# Side-chain swaps in a nanobody against a YdhG-like protein

The target was a YdhG-like domain-containing protein from Bacteroidota.

Target sequence: MKSTDVFELVIQDFSEEIKNIAREIRNLVYKVFPEAVEVVWITQKNIGFGTGSKKKTEHFCWLMPATNHVTFGFNYGAELPDPKNLLEGTGKLFRHCKIKSIAALDNPDLIKLLKYATTYRVPTNK

Starting nanobody, numbered sequentially along the chain: EVQLVESGGGLVQAGGSLRLSCVASGITISTYGMAWYRQPPGNERDWVATIIEDRTGYADSVKGRFTVSRDNAKNTLYLQMNSLEPEDTATYYCWDLDTDIWGQGTLVTVSS

Modelled complex:
Amino acid sequence: MKSTDVFELVIQDFSEEIKNIAREIRNLVYKVFPEAVEVVWITQKNIGFGTGSKKKTEHFCWLMPATNHVTFGFNYGAELPDPKNLLEGTGKLFRHCKIKSIAALDNPDLIKLLKYATTYRVPTNK
Amino acid sequence: EVQLVESGGGLVQAGGSLRLSCVASGITISTYGMAWYRQPPGNERDWVATIIEDRTGYADSVKGRFTVSRDNAKNTLYLQMNSLEPEDTATYYCWDLDTDIWGQGTLVTVSS
């Protein structure tokens, strides 16, 4: 294994269950948007994904592991179509859901939110 | 042209079974993910079952009663529905993750 995978460094101290959830969210992001640009904030234990590396203008989702779940967030979540009310939060734009098992990622309504997010208020990648 | 076509719907008594099919044309059935949704009369379209690679997932209301599967050789997604209840009455749609395409739906009516 190449020891320079910064994503793995962020999650290394979490339980195997949390590590696997985080890896599956990451896999889902790349499946939905293969050209995703990943930025890792090791100290904050936050991983962002975008059409480019600029958090302010180019990121559409992020994940953050916690003790009992992985937070899966959407930078413009307040404006995404969420008819099933999967997202929570009270911020101006940021919304999130707490992923407590890999099974939660089988809900295609969450996948649809992610697909929309990859083109909403972010530049198209070239 | 990419199309998904559902079939197998019909009228069935409560407690009965039906098997729905969704045949894809113009694409190879997705190796990543496909799903079944249903829309009860006068209601929103709701998730029923998902197959993603080798994993299957189910809405709580159908868990244990419905089984999703696919046959890549026949380019077909299936939904086996057992122990049907009147609340299962809906138009059933298939959806493909990769193409984001929906079928036209097949009506299932469960009589009490």
């Amino acid at each position: 294994m190449k020891s320079t995978d910064v994503f793995e460094l962020v999650i290394q101290d979490f339980s195997e269950e949390i590590k696997n959830i985080a890896r599956e969210i990451r896999n889902l992001v790349y499946k939905v948007f293969p050209e995703a640009v990943e930025v890792v904030w090791i100290t904050q234990k936050n991983i962002g994904f975008g059409t480019g590396s600029k958090k302010k203008t180019e990121h559409f989702c992020w994940l953050m592991p916690a003790t009992n779940h992985v937070t899966f967030g959407f930078n413009y979540g307040a404006e995404l179509p969420d008819p099933k009310n999967l997202l929570e939060g009270t911020g101006k734009l940021f919304r999130h859901c707490k992923i407590k098992s890999i099974a939660a990622l089988d809900n295609p309504d969450l996948i649809k939110l992610l697909k929309y997010a990859t083109t909403y208020r972010v530049p198209t990648n070239k | 042209e990419v199309q998904l076509v559902e079939s197998g719907g019909g009228l069935v008594q409560a407690g009965g079974s039906l098997r729905l099919s969704c045949v894809a044309s113009g694409i190879t059935i997705s190796t990543y993910g496909m799903a079944w949704y249903r829309q009860p009369p006068g209601n929103e379209r709701d998730w029923v079952a998902t197959i993603i690679e080798d994993r299957t997932g189910y809405a709580d209301s159908v868990k244990g009663r419905f089984t999703v599967s696919r046959d890549n050789a026949k380019n077909t997604l299936y939904l086996q529905m057992n122990s049907l209840e009147p609340e299962d009455t809906a138009t059933y749609y298939c959806w493909d993750l990769d193409t984001d395409i929906w079928g036209q739906g097949t009506l299932v009516t469960v009589s009490s």

Nothing was measured in a lab, and every structure and outcome was a computed prediction.

1. Swapped into the starting nanobody, Tyr32Trp boosted predicted binding, and this mutant became the parent, the design to beat. In CDR1, the tyrosine had rested against target Leu28 and Lys31. Tryptophan kept Lys31 and traded Leu28 for Val32 and Ile111. Its larger ring probably covered more of this mostly nonpolar helical surface.

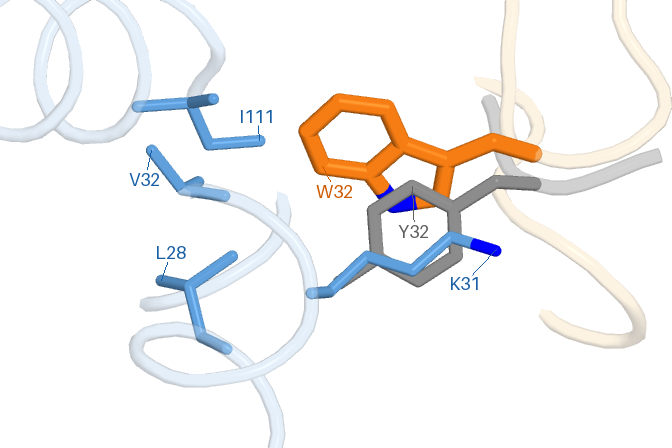
Tyr32Trp, with the old side chain in gray, the new one in orange, and target Leu28, Lys31, Val32 and Ile111 in blue. Throughout, dashed lines are the polar contacts of just the one model drawn; the description keeps to bonds found in a majority of the models.

2. When Arg55Lys/Trp95Pro went into the parent, predicted affinity fell sharply. Arg55 in CDR2 had formed salt bridges with target Glu24 and Asp106 and leaned on Ile102, while Trp95 in CDR3 had covered target Pro108 and Lys112. The mutant could not be placed reliably. Lysine lacks arginine's forked tip and proline restricts the backbone, so either swap could have been responsible.

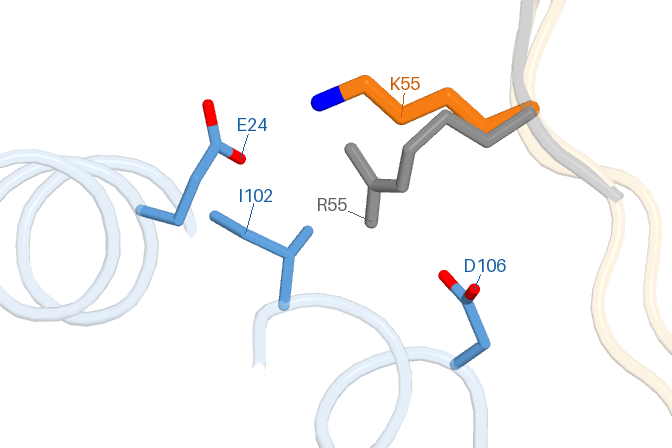
Arg55Lys, overlaid on the parent's pose, with target Glu24, Ile102 and Asp106.

3. The Thr31Asp swap seemed to hurt predicted binding and was dropped. The CDR1 threonine had made no lasting contact, and the aspartate only grazed target Lys31. An acid near a lysine might have looked promising, but no salt bridge appeared. These sparse contacts did not explain the decline.

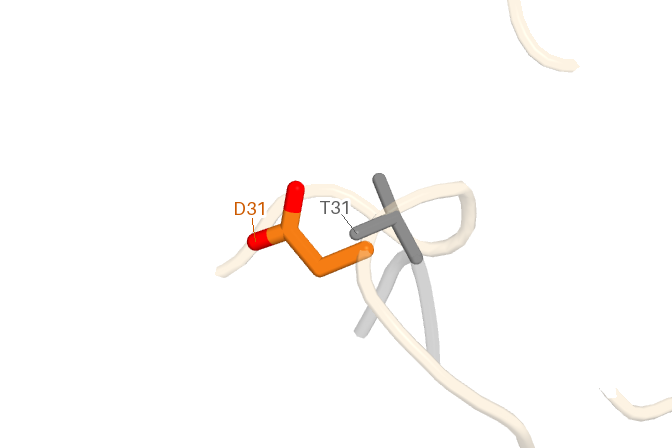
Thr31Asp, with no target residue near enough to be drawn.

4. Introduced into the parent, Trp32Ser severely impaired modelled binding. The tryptophan had lain across target Lys31, Val32 and Ile111, and with serine no dependable complex emerged. This parent apparently relied on packing that a small polar side chain could not supply, and it kept Trp32.

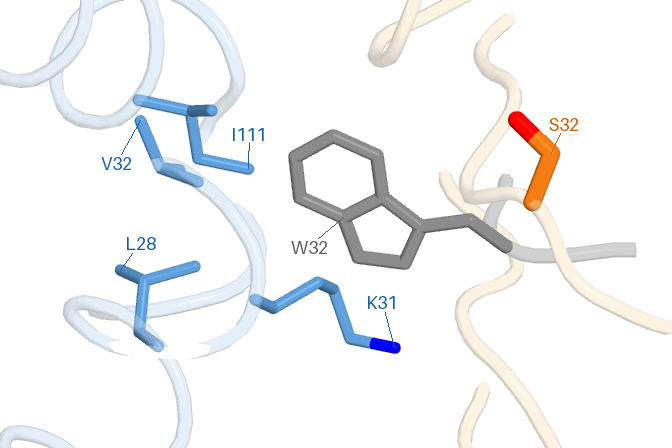
Trp32Ser beside target Leu28, Lys31, Val32 and Ile111.

5. With Leu97Phe in the binder, predicted affinity held roughly level, and the parent stayed. Both versions of this CDR3 residue made a backbone hydrogen bond with target Lys115. Phenylalanine also pressed against target Pro108 and Ile111, so extra contact did not automatically make a better design.

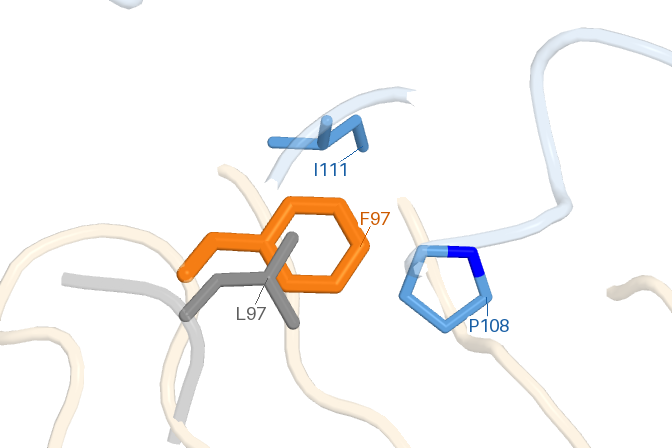
Leu97Phe with target Pro108 and Ile111.

6. The Arg55Asn/Trp95Gly pair appeared to hurt badly in the prediction, and no trustworthy binding arrangement was found. Neutral asparagine could not reproduce the salt bridges to target Glu24 and Asp106, and glycine had no side chain to lay over target Pro108 and Lys112. Either loss might have mattered, and both swaps were discarded.

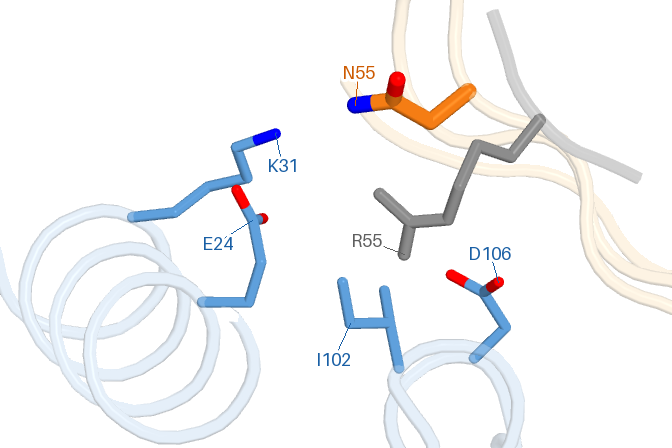
Arg55Asn with target Glu24, Lys31, Ile102 and Asp106.

7. Swapped in together, Thr50Ile/Glu53Leu strengthened predicted binding, and both CDR2 changes joined Trp32 in the parent. Thr50 had hydrogen-bonded to the backbone of target Asp106, whereas isoleucine nestled against Asp106 and Pro108. Leu53 replaced a salt bridge to target Lys31 with packing against that lysine, whose long carbon stem can suit a nonpolar neighbour. Among other shifts, binder Ile52 gained target Asp106 and Ile111, while Trp32 lost its contact with the latter. Better packing may have outweighed the lost polar bonds, though neither swap was tested alone.

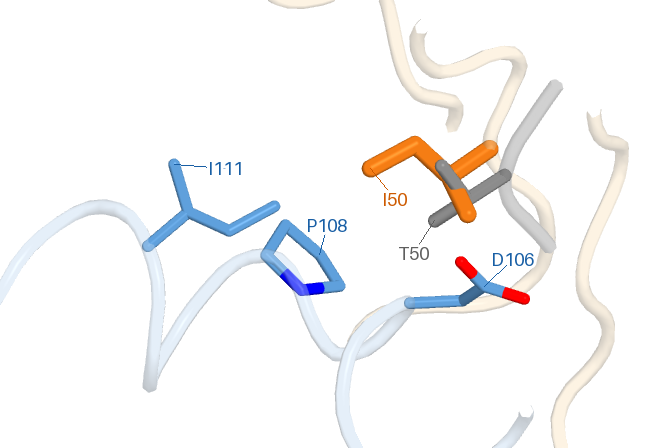
Thr50Ile near target Asp106, Pro108 and Ile111.

8. When Gly57Asn was put into the binder, predicted affinity rose, and the swap was carried forward. The CDR2 glycine had scarcely reached target Asp106. Asparagine sat against that residue and hydrogen-bonded to the target backbone at Ala103 and Asp106, plausibly anchoring CDR2 where a helix gave way to a loop. Elsewhere, binder Trp32 picked up target Leu28 and Ile111, while binder Ile52, Leu53 and Arg55 each shed some packing.

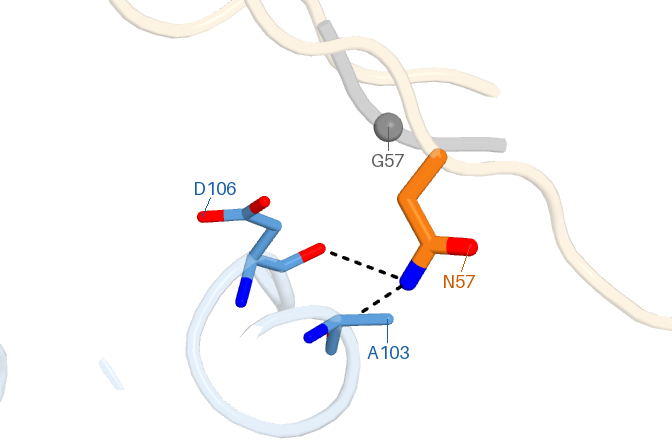
Gly57Asn with target Ala103 and Asp106.

9. The Asp98Ser swap seemed to do next to nothing for computed binding and was not kept. In CDR3, Asp98 had shared a backbone hydrogen bond with target Lys115, which serine merely brushed. That bond and the negative charge therefore appeared dispensable in this parent.

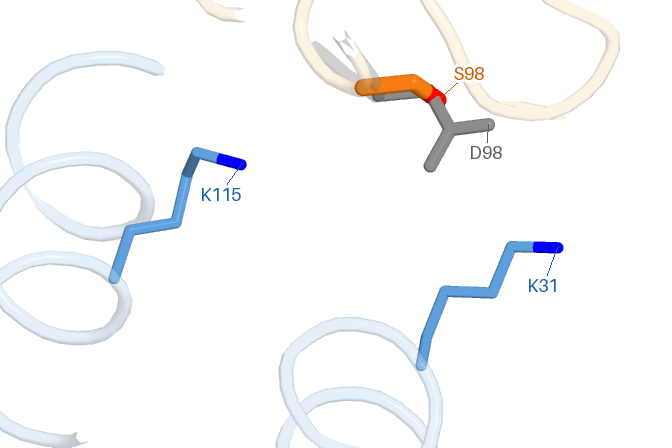
Asp98Ser with target Lys31 and Lys115.

10. Brought into the parent, Trp32Asn/Ile50Leu improved predicted binding, and this mutant took over. Asparagine gave up the tryptophan's spread across target Leu28, Lys31, Val32 and Ile111, keeping only a glancing touch on Lys31. Leu50 retained target Pro108 and Asp106 and added Ile111. Binder Thr31 also gained a backbone hydrogen bond with target Lys31, and Leu53 settled against target Asn27 and Lys31. Leucine's reach to Ile111 may explain why losing the ring was tolerated here, unlike in Trp32Ser, but the two swaps could not be credited separately.

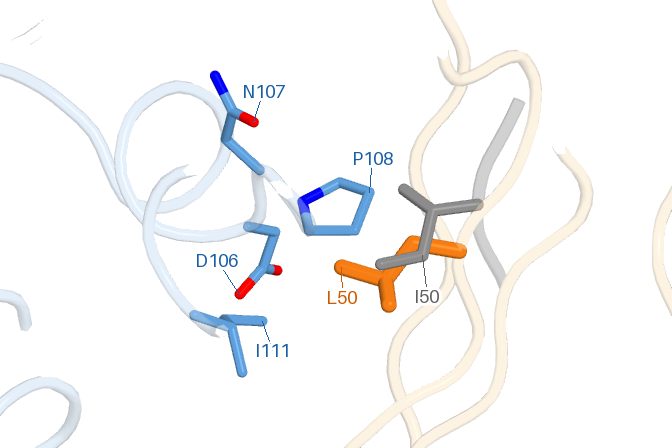
Ile50Leu with target Asp106, Asn107, Pro108 and Ile111.

11. Once Gly33Tyr/Leu53Trp was in the binder, expected affinity fell, so the parent stood. In CDR1, Tyr33 packed against target Leu28 and Lys31, where glycine had hardly made contact. Trp53, however, lost the leucine's hold on target Asn27 and Lys31 and found no stable replacement. Binder Thr31 and Asp98 lost their backbone hydrogen bonds, and Leu50 left target Ile111. The added bulk may have shifted the interface at a cost that new contacts, including a salt bridge from Asp98 to target Lys31, did not repay.

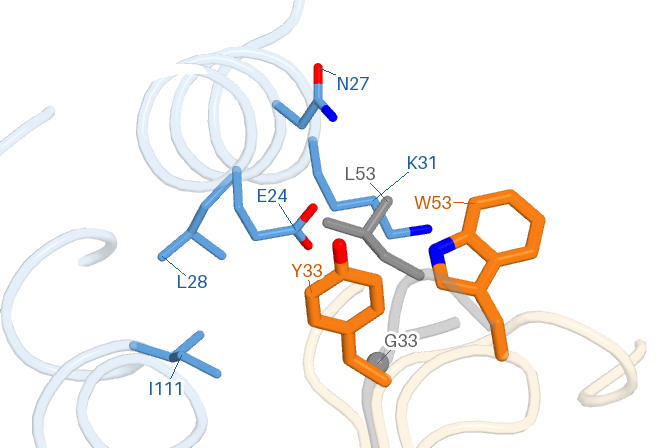
Gly33Tyr/Leu53Trp with target Glu24, Asn27, Leu28, Lys31 and Ile111.

12. The Leu50Ile/Arg55Lys pair looked very harmful to predicted binding and left the nanobody's placement uncertain. Leu50 had contacted target Asp106, Pro108 and Ile111, and Arg55 had bridged target Glu24 and Asp106. Isoleucine had served at position 50 in earlier parents, which cast suspicion on the lysine. Those parents still carried Trp32, however, so the cause remained unresolved. Neither swap was kept.

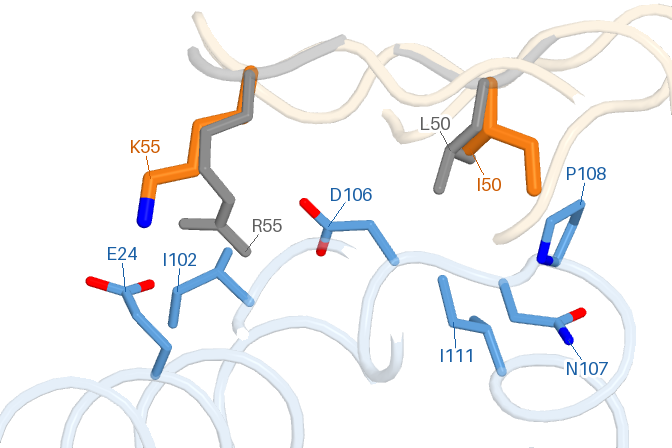
Leu50Ile/Arg55Lys, overlaid on the parent's pose, with target Glu24, Ile102, Asp106, Asn107, Pro108 and Ile111.

13. Swapped into the parent, Asp100Ile greatly weakened predicted binding and was rejected. The CDR3 aspartate had formed a salt bridge with target Lys112, whereas isoleucine leaned on Lys115. Binder Asp98 also lost its backbone hydrogen bond with that lysine, and Leu53 slipped off target Asn27. Nonpolar contact seemed a poor substitute for charge pairing here.

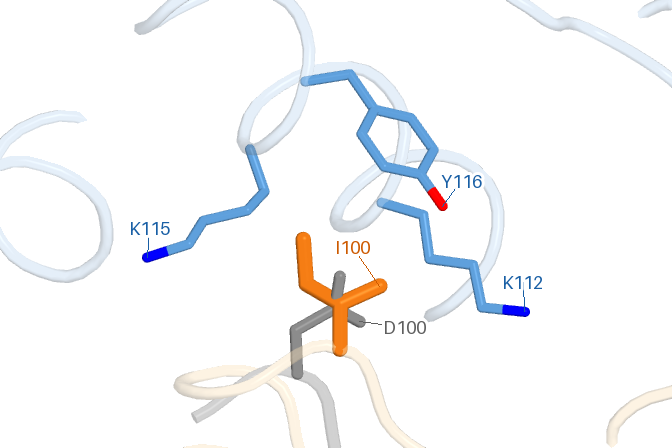
Asp100Ile with target Lys112, Lys115 and Tyr116.

14. When Asp100Asn went into the binder, modelled affinity dropped, and the aspartate stayed. Asparagine has nearly the same shape but no charge, and the salt bridge to target Lys112 dwindled to a faint touch. Together with the isoleucine mutant, this suggested that the negative charge itself mattered.

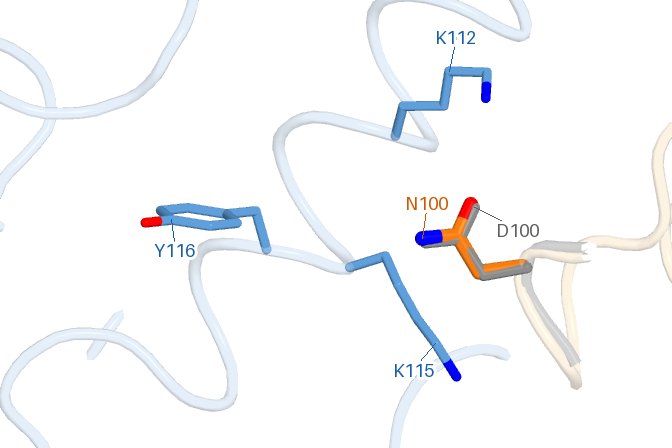
Asp100Asn with target Lys112, Lys115 and Tyr116.

15. The Leu97Trp swap seemed to hurt predicted binding a great deal and was set aside. Tryptophan preserved the leucine's packing against target Val32, Ile111 and Lys115, kept its backbone hydrogen bond, and added Lys31. The losses lay elsewhere, as binder Thr31, Leu50 and Leu53 parted from target Lys31, Ile111 and Asn27, respectively. The big ring may have nudged CDR1 and CDR2 out of place.

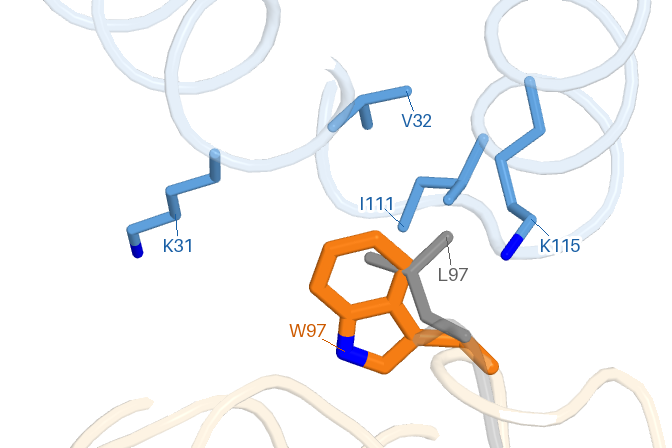
Leu97Trp among target Lys31, Val32, Ile111 and Lys115.

16. Placed in the same parent, Leu97Tyr strongly impaired computed binding and was also dropped. Tyrosine kept target Val32, Ile111 and the backbone bond with Lys115, but no longer packed against that lysine. The same contacts of binder Thr31, Leu50 and Leu53 disappeared. Since phenylalanine had been tolerated in an earlier parent, the intervening swaps may have left less room for a ring, or the larger, partly polar rings may simply have fitted less well.

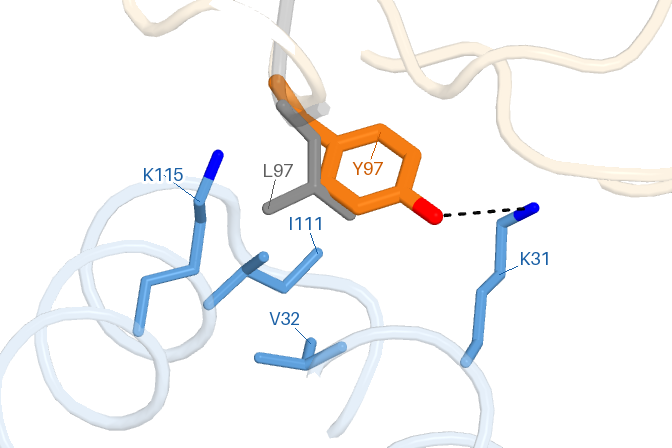
Leu97Tyr among target Lys31, Val32, Ile111 and Lys115.

17. With Ala35Trp/Asp98Tyr in the binder, predicted affinity plunged, and the parent was retained. Ala35 in CDR1 had sat against target Pro108, and Asp98 had made a backbone hydrogen bond with target Lys115. No convincing complex was available to inspect. Crowding at Pro108 was a plausible cause, but the earlier tolerance of serine at position 98 did not clear the much larger tyrosine.

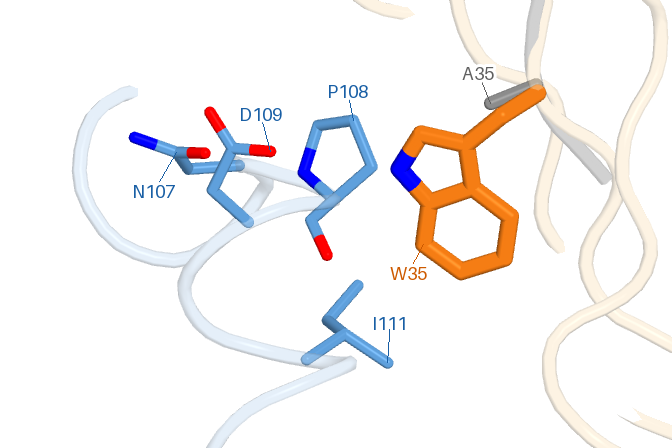
Ala35Trp, overlaid on the parent's pose, with target Asn107, Pro108, Asp109 and Ile111.

The best design overall was mutant 10, which differed from the starting nanobody by Tyr32Asn/Thr50Leu/Glu53Leu/Gly57Asn. It was predicted to bind far better than the start, with a confidently modelled interface.

Final sequence: EVQLVESGGGLVQAGGSLRLSCVASGITISTNGMAWYRQPPGNERDWVALIILDRTNYADSVKGRFTVSRDNAKNTLYLQMNSLEPEDTATYYCWDLDTDIWGQGTLVTVSS

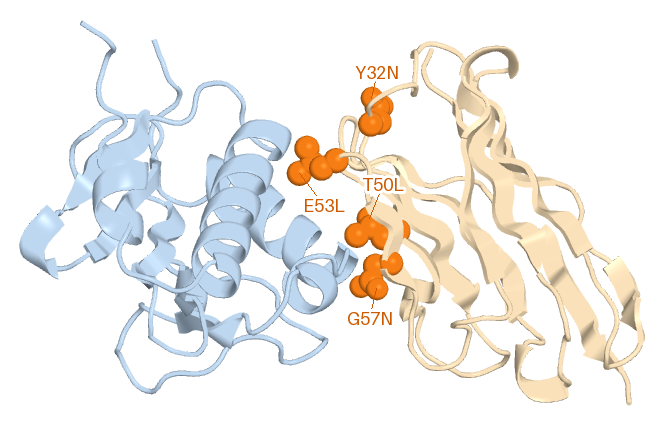
The whole final complex, with the target in pale blue, the binder in pale orange and the side chains that differ from the start as orange spheres.

The predictions favored a binder that covered the target's nonpolar helical surface with moderately sized side chains. Leu50 lay over target Pro108 and Ile111, Leu97 over target Val32 and Ile111, and Leu53 against target Asn27 and Lys31. A large ring at binder position 32 was preferred early, but asparagine served in a later design that also carried Leu50. Small Ala35 against target Pro108 and aromatic Trp95 against target Lys112 completed this packing, though neither was changed alone.

Around that surface, the predictions favored well-placed polar groups: an amide at binder position 57 for the target backbone at Ala103 and Asp106, an acid at position 100 for target Lys112, and probably arginine at position 55 for target Glu24 and Asp106. The framework supplied further, untested contacts, with Tyr37 and Trp47 around target Pro108, and Glu44, Arg45 and Asp46 around target Lys84.

The predictions disfavored an acid at binder position 31, serine in place of Trp32, loss of the charge at position 100, and tryptophan or tyrosine at position 97. They also went against paired bulky swaps at positions 33 and 53 or 35 and 98, and against every pair that removed Arg55, even when lysine preserved its charge.